Mutating a minibinder against a nucleotidyltransferase domain-containing protein

The target was a nucleotidyltransferase domain-containing protein.

Target sequence: MIEQRFKLDKREKQKIRGILKEAIATIEEVEFAYIYGSFQEDCGFHDIDVAVYLSQTDDADPLKYELSLASMLERRIRFPVDVRVLSYNHAPNSFRYEVTRGEVVFSRNEELRFGFVERTWREYLDYKPVAEYILQELVDAT

Starting binder, the first template: MDKEIILKAMELLKNASPEEQDSFFSHLVMVKNNDDLDDEVFEAYIKSKMSDEMADALMKLKDIMKKLREEERQ

The two are predicted to dock like this:
């Protein structure tokens, strides 16, 4: 089986982002969502990686939900979609870090999203030397 | 002007408690690596985490980083 790779221009990708945003906005339990992975890159992609944060995610196995949502989004945008649920309990820290470096496609709760990013990055990075490097870099650039 | 803003932020950090330094550092890293942080919403968020003076300094650094990112795209 040959795996299909898609290559789209900026306008086509922006249309897809709009469709995703509208579709996800109708799902009341989604607080925010990211696009990550190769869709963001110019080299092409096999599927569109979407991560969602749910208002209630504490104990259920998310696989069934992920497959159902992926199927719904795939029908709307006509490209393969992979959905992952973001949660502190079920998503590894390195994965959460990768996702939060991606693109926000939807948010209904920005304070919650900022807290998620802050906690994820605080747990993943030794941020003191990173921050000190940033400050020195700013001095050098100005 | 911009360098003076950066040096002022470094002076504020020097005099801040370890807890305020930690908060400033973690949010500085967020700002450096995210250009999708709405100014009004983010400012309100960080003012719950640090003093107004520290938050104001961070928002000025955010503006400088935004300008530098725009220059790099040229």
């Amino acid at each position: 089986m040959i795996e299909q790779r898609f290559k789209l221009d900026k306008r086509e990708k922006q249309k897809i982002r709009g469709i995703l945003k509208e579709a996800i906005a109708t799902i009341e339990e989604v607080e925010f969502a990211y696009i990550y992975g190769s869709f963001q890159e110019d080299c092409g992609f096999h599927d569109i990686d979407v991560a969602v944060y749910l208002s209630q995610t504490d104990d259920a196995d998310p696989l069934k939900y992920e497959l159902s949502l992926a199927s719904m989004l795939e029908r709307r945008i006509r490209f393969p979609v992979d959905v992952r649920v973001l949660s502190y309990n079920h998503a590894p820290n390195s994965f959460r870090y990768e996702v939060t470096r991606g693109e926000v496609v939807f948010s209904r709760n920005e304070e919650l999203r900022f807290g998620f990013v802050e906690r994820t990055w605080r747990e993943y990075l030794d941020y003191k030397p990173v921050a000190e490097y940033i400050l020195q870099e700013l001095v050098d650039a100005t | 002007m911009d360098k003076e803003i950066i040096l002022k932020a470094m002076e504020l950090l020097k005099n801040a408690s370890p807890e305020e330094q930690d908060s400033f550092f973690s949010h500085l890293v967020m700002v450096k690596n995210n250009d999708d942080l709405d100014d009004e919403v983010f400012e309100a968020y960080i003012k719950s985490k640090m003093s107004d003076e520290m938050a104001d300094a961070l928002m000025k650094l955010k503006d400088i980083m935004k300008k530098l990112r725009e220059e790099e795209r040229q």

Every structure was predicted, and every effect came from comparing computed interfaces, not from measurement.

The first variant combined Asp22Glu in binder helix 2 with Ile64Thr in helix 4. Asp22 had only grazed target Arg122 and Tyr127, and Ile64 target Leu138 and Thr142. The pair versus the template: predicted equivalent. Glu22 packed against target Tyr127 and hydrogen-bonded to it, binder Ser26 lost its packing on that ring, and Thr64 stayed peripheral. Gain and loss may have cancelled, and the template was kept.

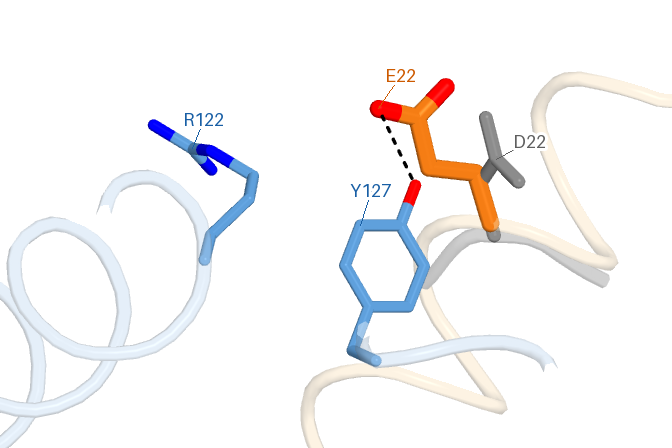
Asp22Glu beside target Arg122 and Tyr127, with the old side chain gray, the new one orange and target residues blue. Dashes in these pictures mark polar contacts in a single prediction; the text follows the consensus of the predictions, so the two can differ.

Next, Asp22Met was paired with Tyr45Glu. In helix 3, Tyr45 had rested on target Phe114 and Gly115 and hydrogen-bonded to Glu118. This variant probably bound far worse, according to the prediction. It could not be placed reliably on the target. Replacing an aromatic ring with an acid near Glu118 could have cost packing and added repulsion, but the two mutations were not separated.

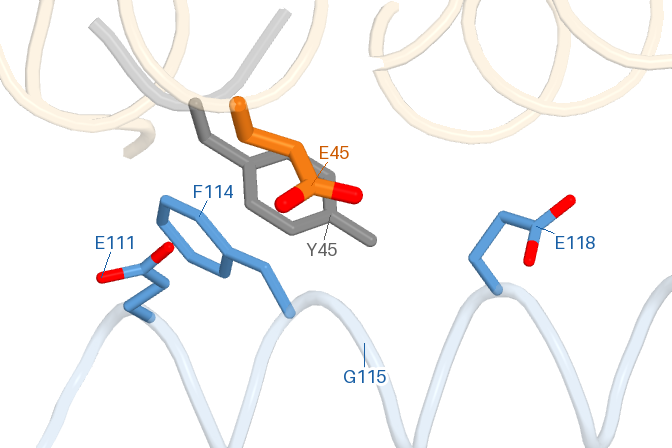
Tyr45Glu with target Glu111, Phe114, Gly115 and Glu118.

Asp22Ala came with Met30Tyr, further along helix 2, where the methionine had lain against target Phe114, Val117 and Glu118. The binder with both was a much weaker predicted hit than the template. No dependable arrangement emerged, so either the lost charge or the added bulk could have been responsible.

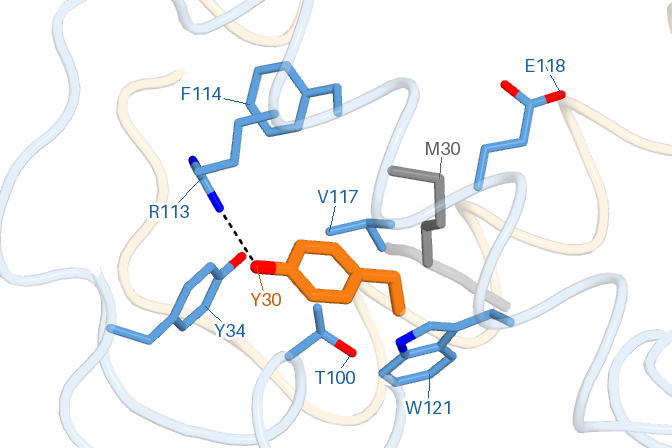
Met30Tyr among target residues including Phe114, Val117, Glu118 and Trp121.

Met30Arg alone replaced that same methionine with a long, positively charged side chain. Met30Arg versus the template: far weaker in the prediction. The binding geometry became uncertain. Although arginine could in principle pair with target Glu118, the patch formed by Phe114 and Val117 probably needed a nonpolar partner.

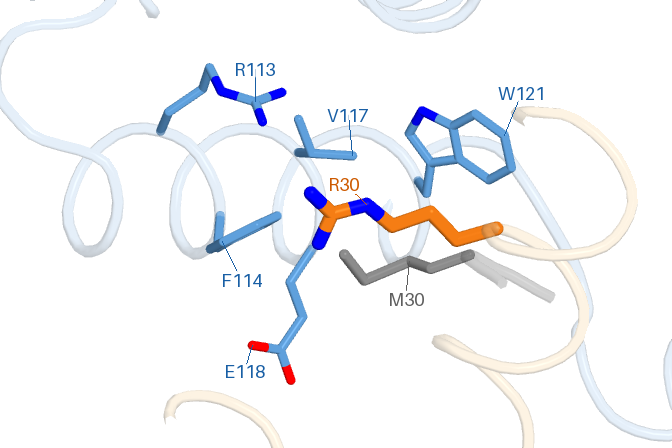
Met30Arg with target Arg113, Phe114, Val117, Glu118 and Trp121.

Asp22Val changed only the aspartate at the fringe of target Arg122 and Tyr127. The variant was predicted to bind far worse. There was no trustworthy complex to inspect, and the aspartate's slight contacts did not explain so large a drop. An acid may have suited the nearby positive charge, and valine is also a poor helix former.

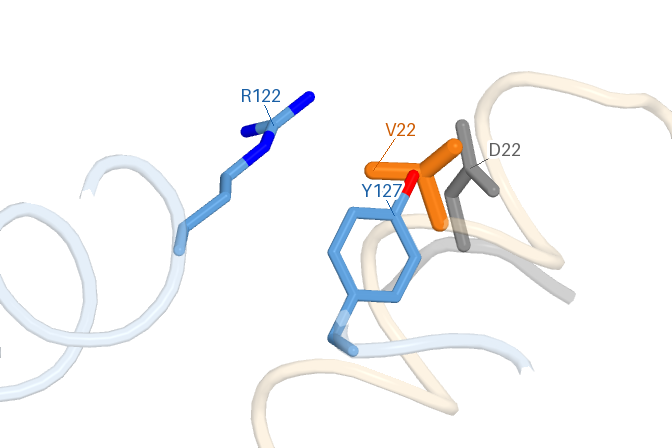
Asp22Val near target Arg122 and Tyr127.

Met30Tyr was then made alone, putting a ring where methionine had met target Phe114, Val117 and Glu118. This binder was computed to be a much weaker hit than the template. Its placement was unresolved, so the tyrosine could do that damage without Asp22Ala. A rigid ring with a polar tip presumably fitted poorly where a flexible chain had lain.

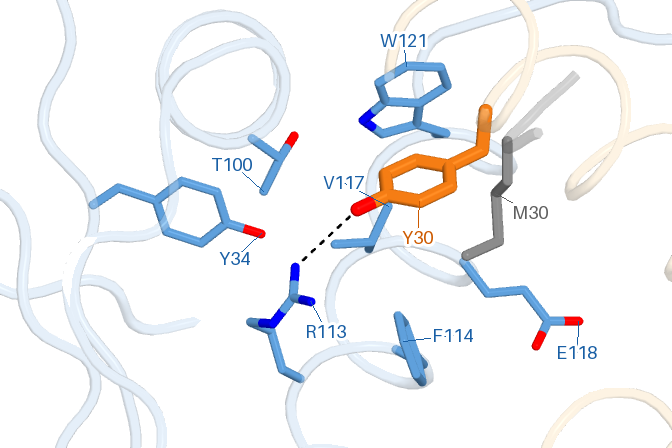
Met30Tyr with nearby target residues, including Thr100, Phe114, Val117 and Trp121.

Asp22Ile was combined with Leu28Ile. Also on helix 2, Leu28 had contacted target Ala131, Ile134 and Leu135. The pair versus the template: predicted to be far weaker. No reliable contacts could be read. The earlier Asp22Val result cast suspicion on position 22, though this variant alone could not assign blame.

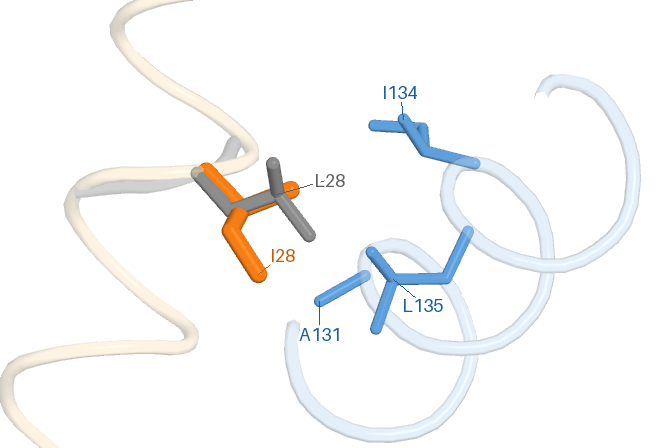
Leu28Ile facing target Ala131, Ile134 and Leu135.

Val29Lys altered a helix 2 residue that had nestled against target Trp121, Val130 and Ala131. By the computation, this variant probably bound far worse. It found no well-defined position on the target. Those three partners offered no counter-charge, so the likely cost was stripping water from a lysine without compensation.

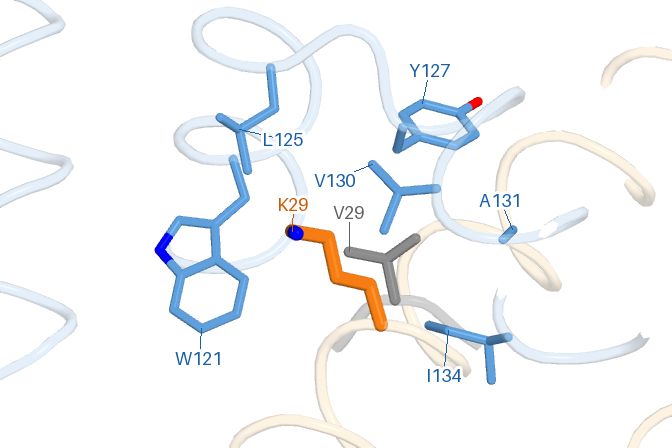
Val29Lys among target Trp121, Leu125, Tyr127, Val130, Ala131 and Ile134.

Asp36Tyr lay in the loop after helix 2, where the aspartate had held target Arg113 through a salt bridge and a backbone hydrogen bond. The binder with Asp36Tyr was a weaker predicted hit than the template. Tyr36 leaned on target Glu103 and Val104 instead, while binder Val29 reached target Tyr127 and binder Val41 reached target Glu110. The added packing apparently did not repay the lost polar links.

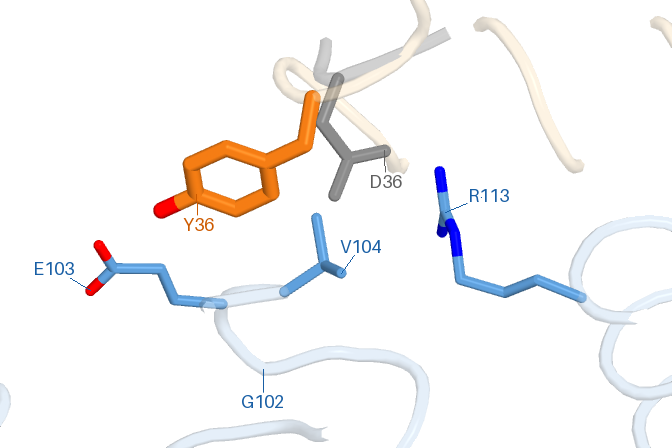
Asp36Tyr with target Gly102, Glu103, Val104 and Arg113.

Leu28Ile by itself moved the branch point of the side chain facing target Ala131, Ile134 and Leu135. Leu28Ile versus the template: equivalent, as modelled. Ile28 kept the first two partners and let go of Leu135, while binder Phe25 picked up target Glu132 and binder Asp36 picked up target Val104. The site seemed to accept a similar hydrophobic residue, which implicated Asp22Ile in the earlier pair. The template stayed unchanged.

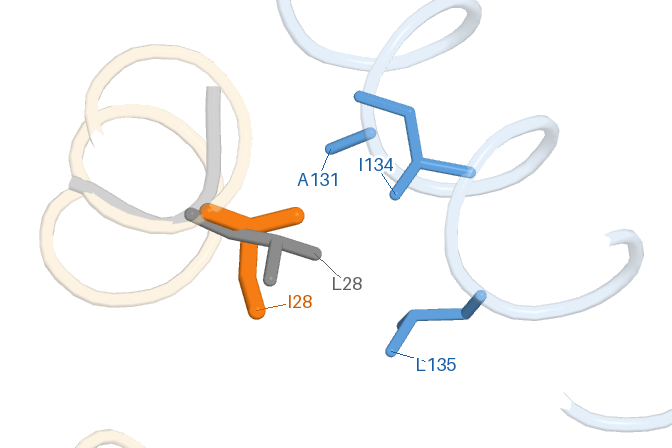
Leu28Ile alongside target Ala131, Ile134 and Leu135.

Asp22Phe put an aromatic ring where the aspartate had skirted target Arg122 and Tyr127. The variant was expected from the model to bind far worse. It yielded no credible complex, and so no evidence of stacking on Tyr127. With both a small and a large nonpolar residue faring badly, loss of the acid looked like the common cause.

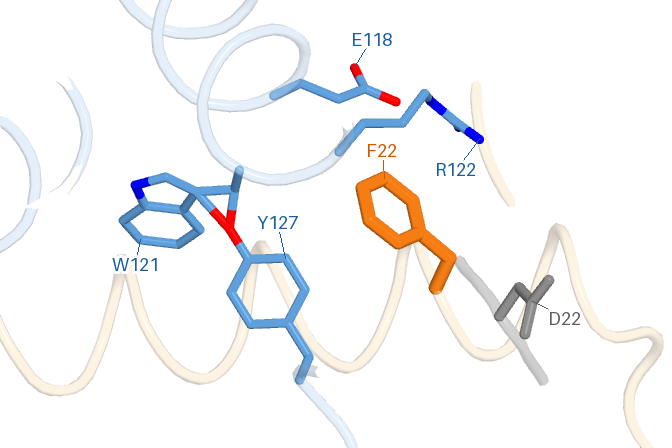
Asp22Phe with target Glu118, Trp121, Arg122 and Tyr127.

Asp36Trp exchanged the loop aspartate that had paired with target Arg113 for the largest side chain. This binder came out as a weaker predicted hit than the template. Trp36 lay against target Val104, the links to Arg113 disappeared, and binder Lys3 lost its packing on target Val139. As with tyrosine, aromatic surface seemed a poor trade for the polar pairing.

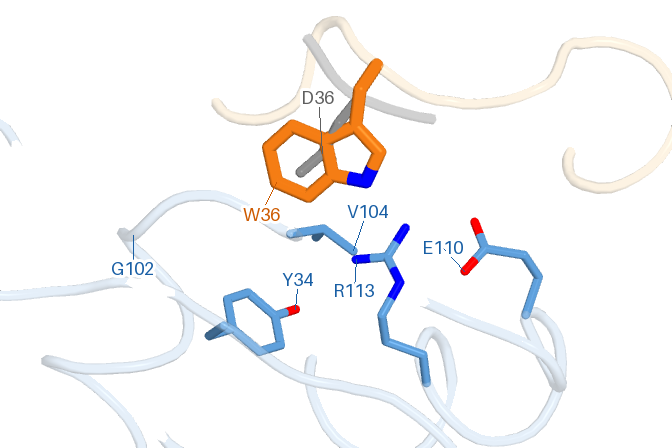
Asp36Trp near target residues including Val104, Glu110 and Arg113.

Val29Ile added one carbon to the side chain seated on target Trp121, Val130 and Ala131 in a variant that followed a separate double mutation, Leu28Val with Met30His, described here first. In that pair, Leu28 had covered target Ala131, Ile134 and Leu135, and Met30 target Phe114, Val117 and Glu118. Leu28Val with Met30His versus the template: computed to be far weaker. The binder could not be positioned with any certainty. Shortening one residue and making the other polar may have weakened both nonpolar patches, but neither mutation was isolated.

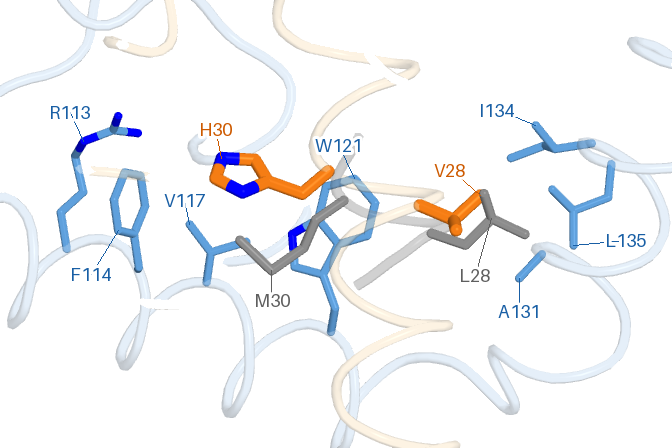
Met30His and Leu28Val with target residues including Phe114, Val117, Ala131, Ile134 and Leu135.

Val29Ile was made alone, at the valine that had touched target Trp121, Val130 and Ala131. The prediction was that this variant probably bound better. Ile29 kept those partners and also reached target Tyr127 and Ile134, suggesting that it filled spare room in a hydrophobic hollow. Nearby, binder Asp22 gained a salt bridge to target Lys128. Binder Ser26 left target Tyr127 to pack on and hydrogen-bond with Glu118, which lost its hydrogen bonds to binder His27 and Tyr45. This variant became the template.

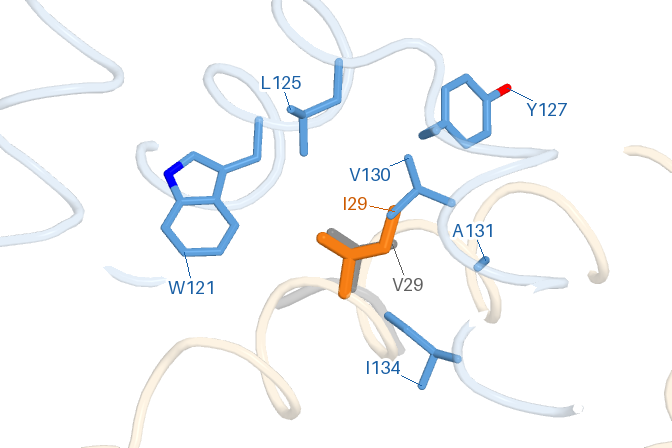
Val29Ile among target Trp121, Leu125, Tyr127, Val130, Ala131 and Ile134.

On the Ile29 template, Leu61Met changed a helix 4 residue that had only brushed target Leu135 and Leu138. The binder with Leu61Met was a weaker predicted hit. Binder Met61 and Met10 both packed on target Leu135, and binder His27 and Tyr45 regained their hydrogen bonds to target Glu118. However, binder Asp36 lost its salt bridge to target Arg113, and binder Leu68 came away from target Ala141. These mixed changes did not clearly explain the result.

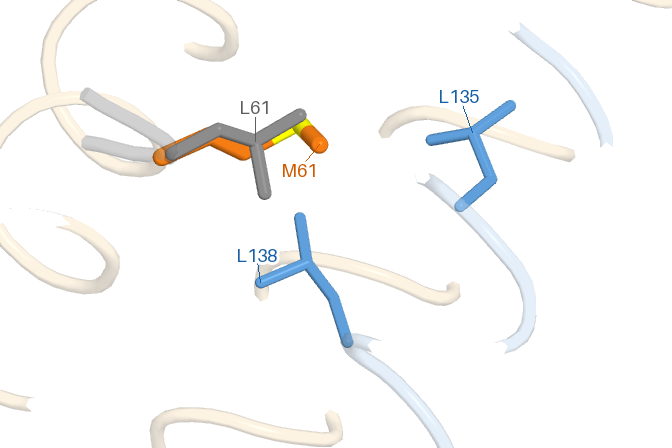
Leu61Met beside target Leu135 and Leu138.

Phe25Tyr and Met30Phe were made together on helix 2. Phe25 had lain across target Tyr127, Lys128 and Ala131, and Met30 across target Phe114, Val117 and Glu118. The pair versus the template: predicted weaker. Tyr25 kept its partners and added target Glu132, Phe30 lost contact with Glu118, and the salt bridge from binder Asp36 was gone. A poorly fitting ring at position 30 would agree with the earlier variants, although Tyr25 might have contributed.

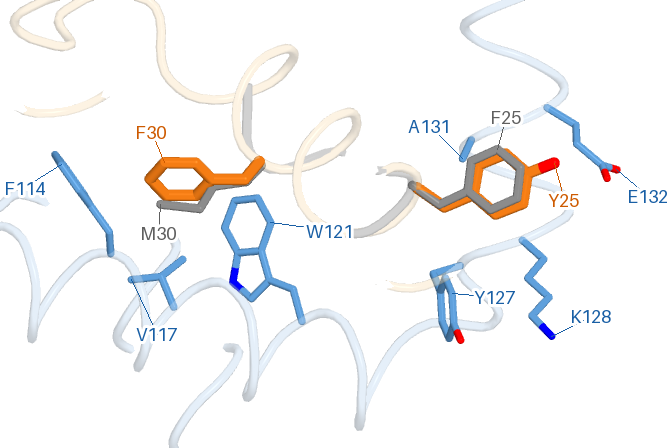
Phe25Tyr and Met30Phe with target residues including Phe114, Val117, Tyr127, Lys128 and Glu132.

Ile29Met was paired with Leu37Val. Ile29 had occupied the hollow lined by target Trp121, Tyr127, Val130, Ala131 and Ile134, while Leu37 in the binder loop had touched target Phe114. This variant probably bound far worse, going by the model. No convincing bound structure resulted. Methionine may have matched the hollow less well, or valine may have fallen short of Phe114; the effects could not be told apart.

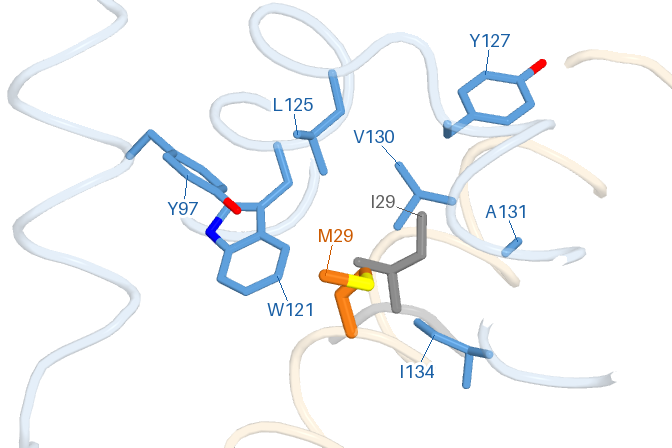
Ile29Met with target residues including Trp121, Tyr127, Val130 and Ile134.

Asp22Ile was next combined with Leu61Met. In this template, Asp22 had a backbone hydrogen bond to target Arg122, packing and a hydrogen bond with Tyr127, and a salt bridge to Lys128. Leu61 had scarcely reached target Leu135 and Leu138. The binder with both mutations was a weaker hit than the template, as computed. Ile22 retained only the Tyr127 packing, binder Met61 and Met10 met target Leu135, and binder Asp36 lost its salt bridge. Losing the polar contacts at position 22 plausibly hurt, but Leu61Met had already fared worse alone.

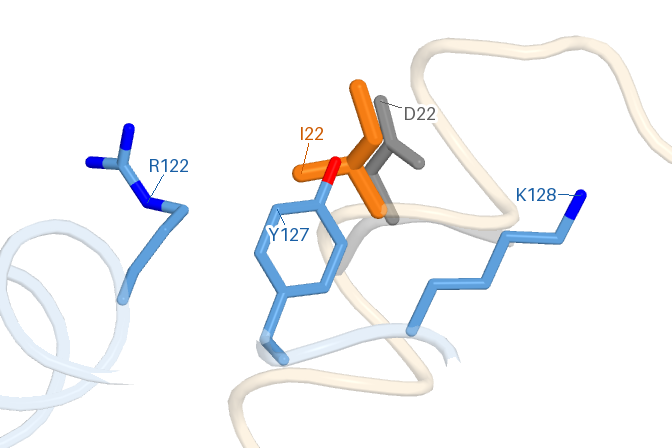
Asp22Ile with target Arg122, Tyr127 and Lys128.

Ile6Val in helix 1 came with Asn34Phe in the loop after helix 2. Ile6 had packed against target Leu138, Val139 and Thr142, whereas Asn34 had made only glancing contact with target Thr100, Val117 and Trp121. The pair versus the template: predicted stronger. Phe34 settled on Val117 and Trp121, and Val6 kept Leu138 and Val139 but released Thr142. Target Val139 gained packing from binder Met10 and a hydrogen bond from binder Lys3 to its backbone, while binder Asp36 lost its salt bridge. The new ring plausibly covered unused nonpolar surface, but the adjustment around helix 1 could also have helped. Both mutations were carried forward.

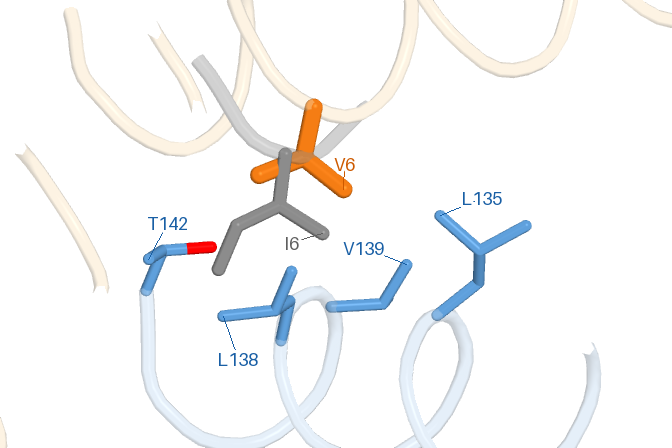
Ile6Val with target Leu135, Leu138, Val139 and Thr142.

The best design overall carried Ile6Val, Val29Ile and Asn34Phe. It was predicted to bind far better than the starting binder, with a confidently modelled interface.

Final sequence: MDKEIVLKAMELLKNASPEEQDSFFSHLIMVKNFDDLDDEVFEAYIKSKMSDEMADALMKLKDIMKKLREEERQ

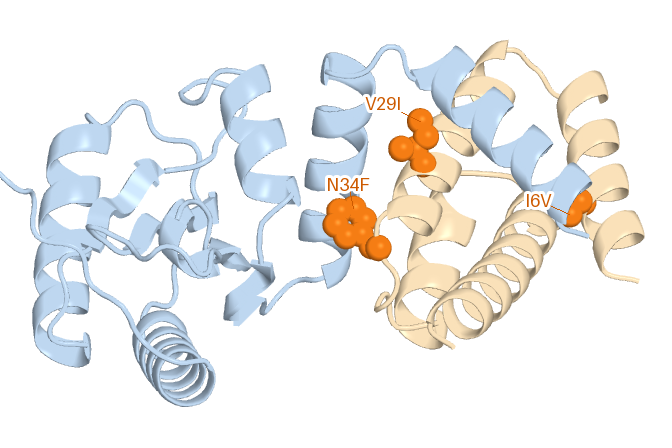
The whole final complex, with the target pale blue, the binder pale orange and the side chains that differ from the start as orange spheres.

Taken together, the predictions favored a binder whose helix 2 laid closely fitting nonpolar side chains along the target's helices. Isoleucine did best at binder position 29, between target Trp121, Tyr127, Val130 and Ala131. Methionine was preferred at position 30, over target Phe114 and Val117, and position 28 accepted leucine or isoleucine, with Phe25 packing nearby. Binder Leu37, Val41, Phe42 and Tyr45 surrounded target Phe114. Phenylalanine at binder position 34, on target Val117 and Trp121, was favored jointly with valine at position 6, on target Leu138 and Val139.

At the edges, the predictions favored an acid at binder position 22, near target Tyr127 and Lys128, and aspartate over large aromatics at position 36, although the best design did without its salt bridge. They disfavored positive charge at positions 29 and 30, rings at position 30, nonpolar residues at position 22 and methionine at position 61. Extra contacts were not enough in themselves: the favored variants added hydrophobic packing where the target offered a matching surface, around Trp121.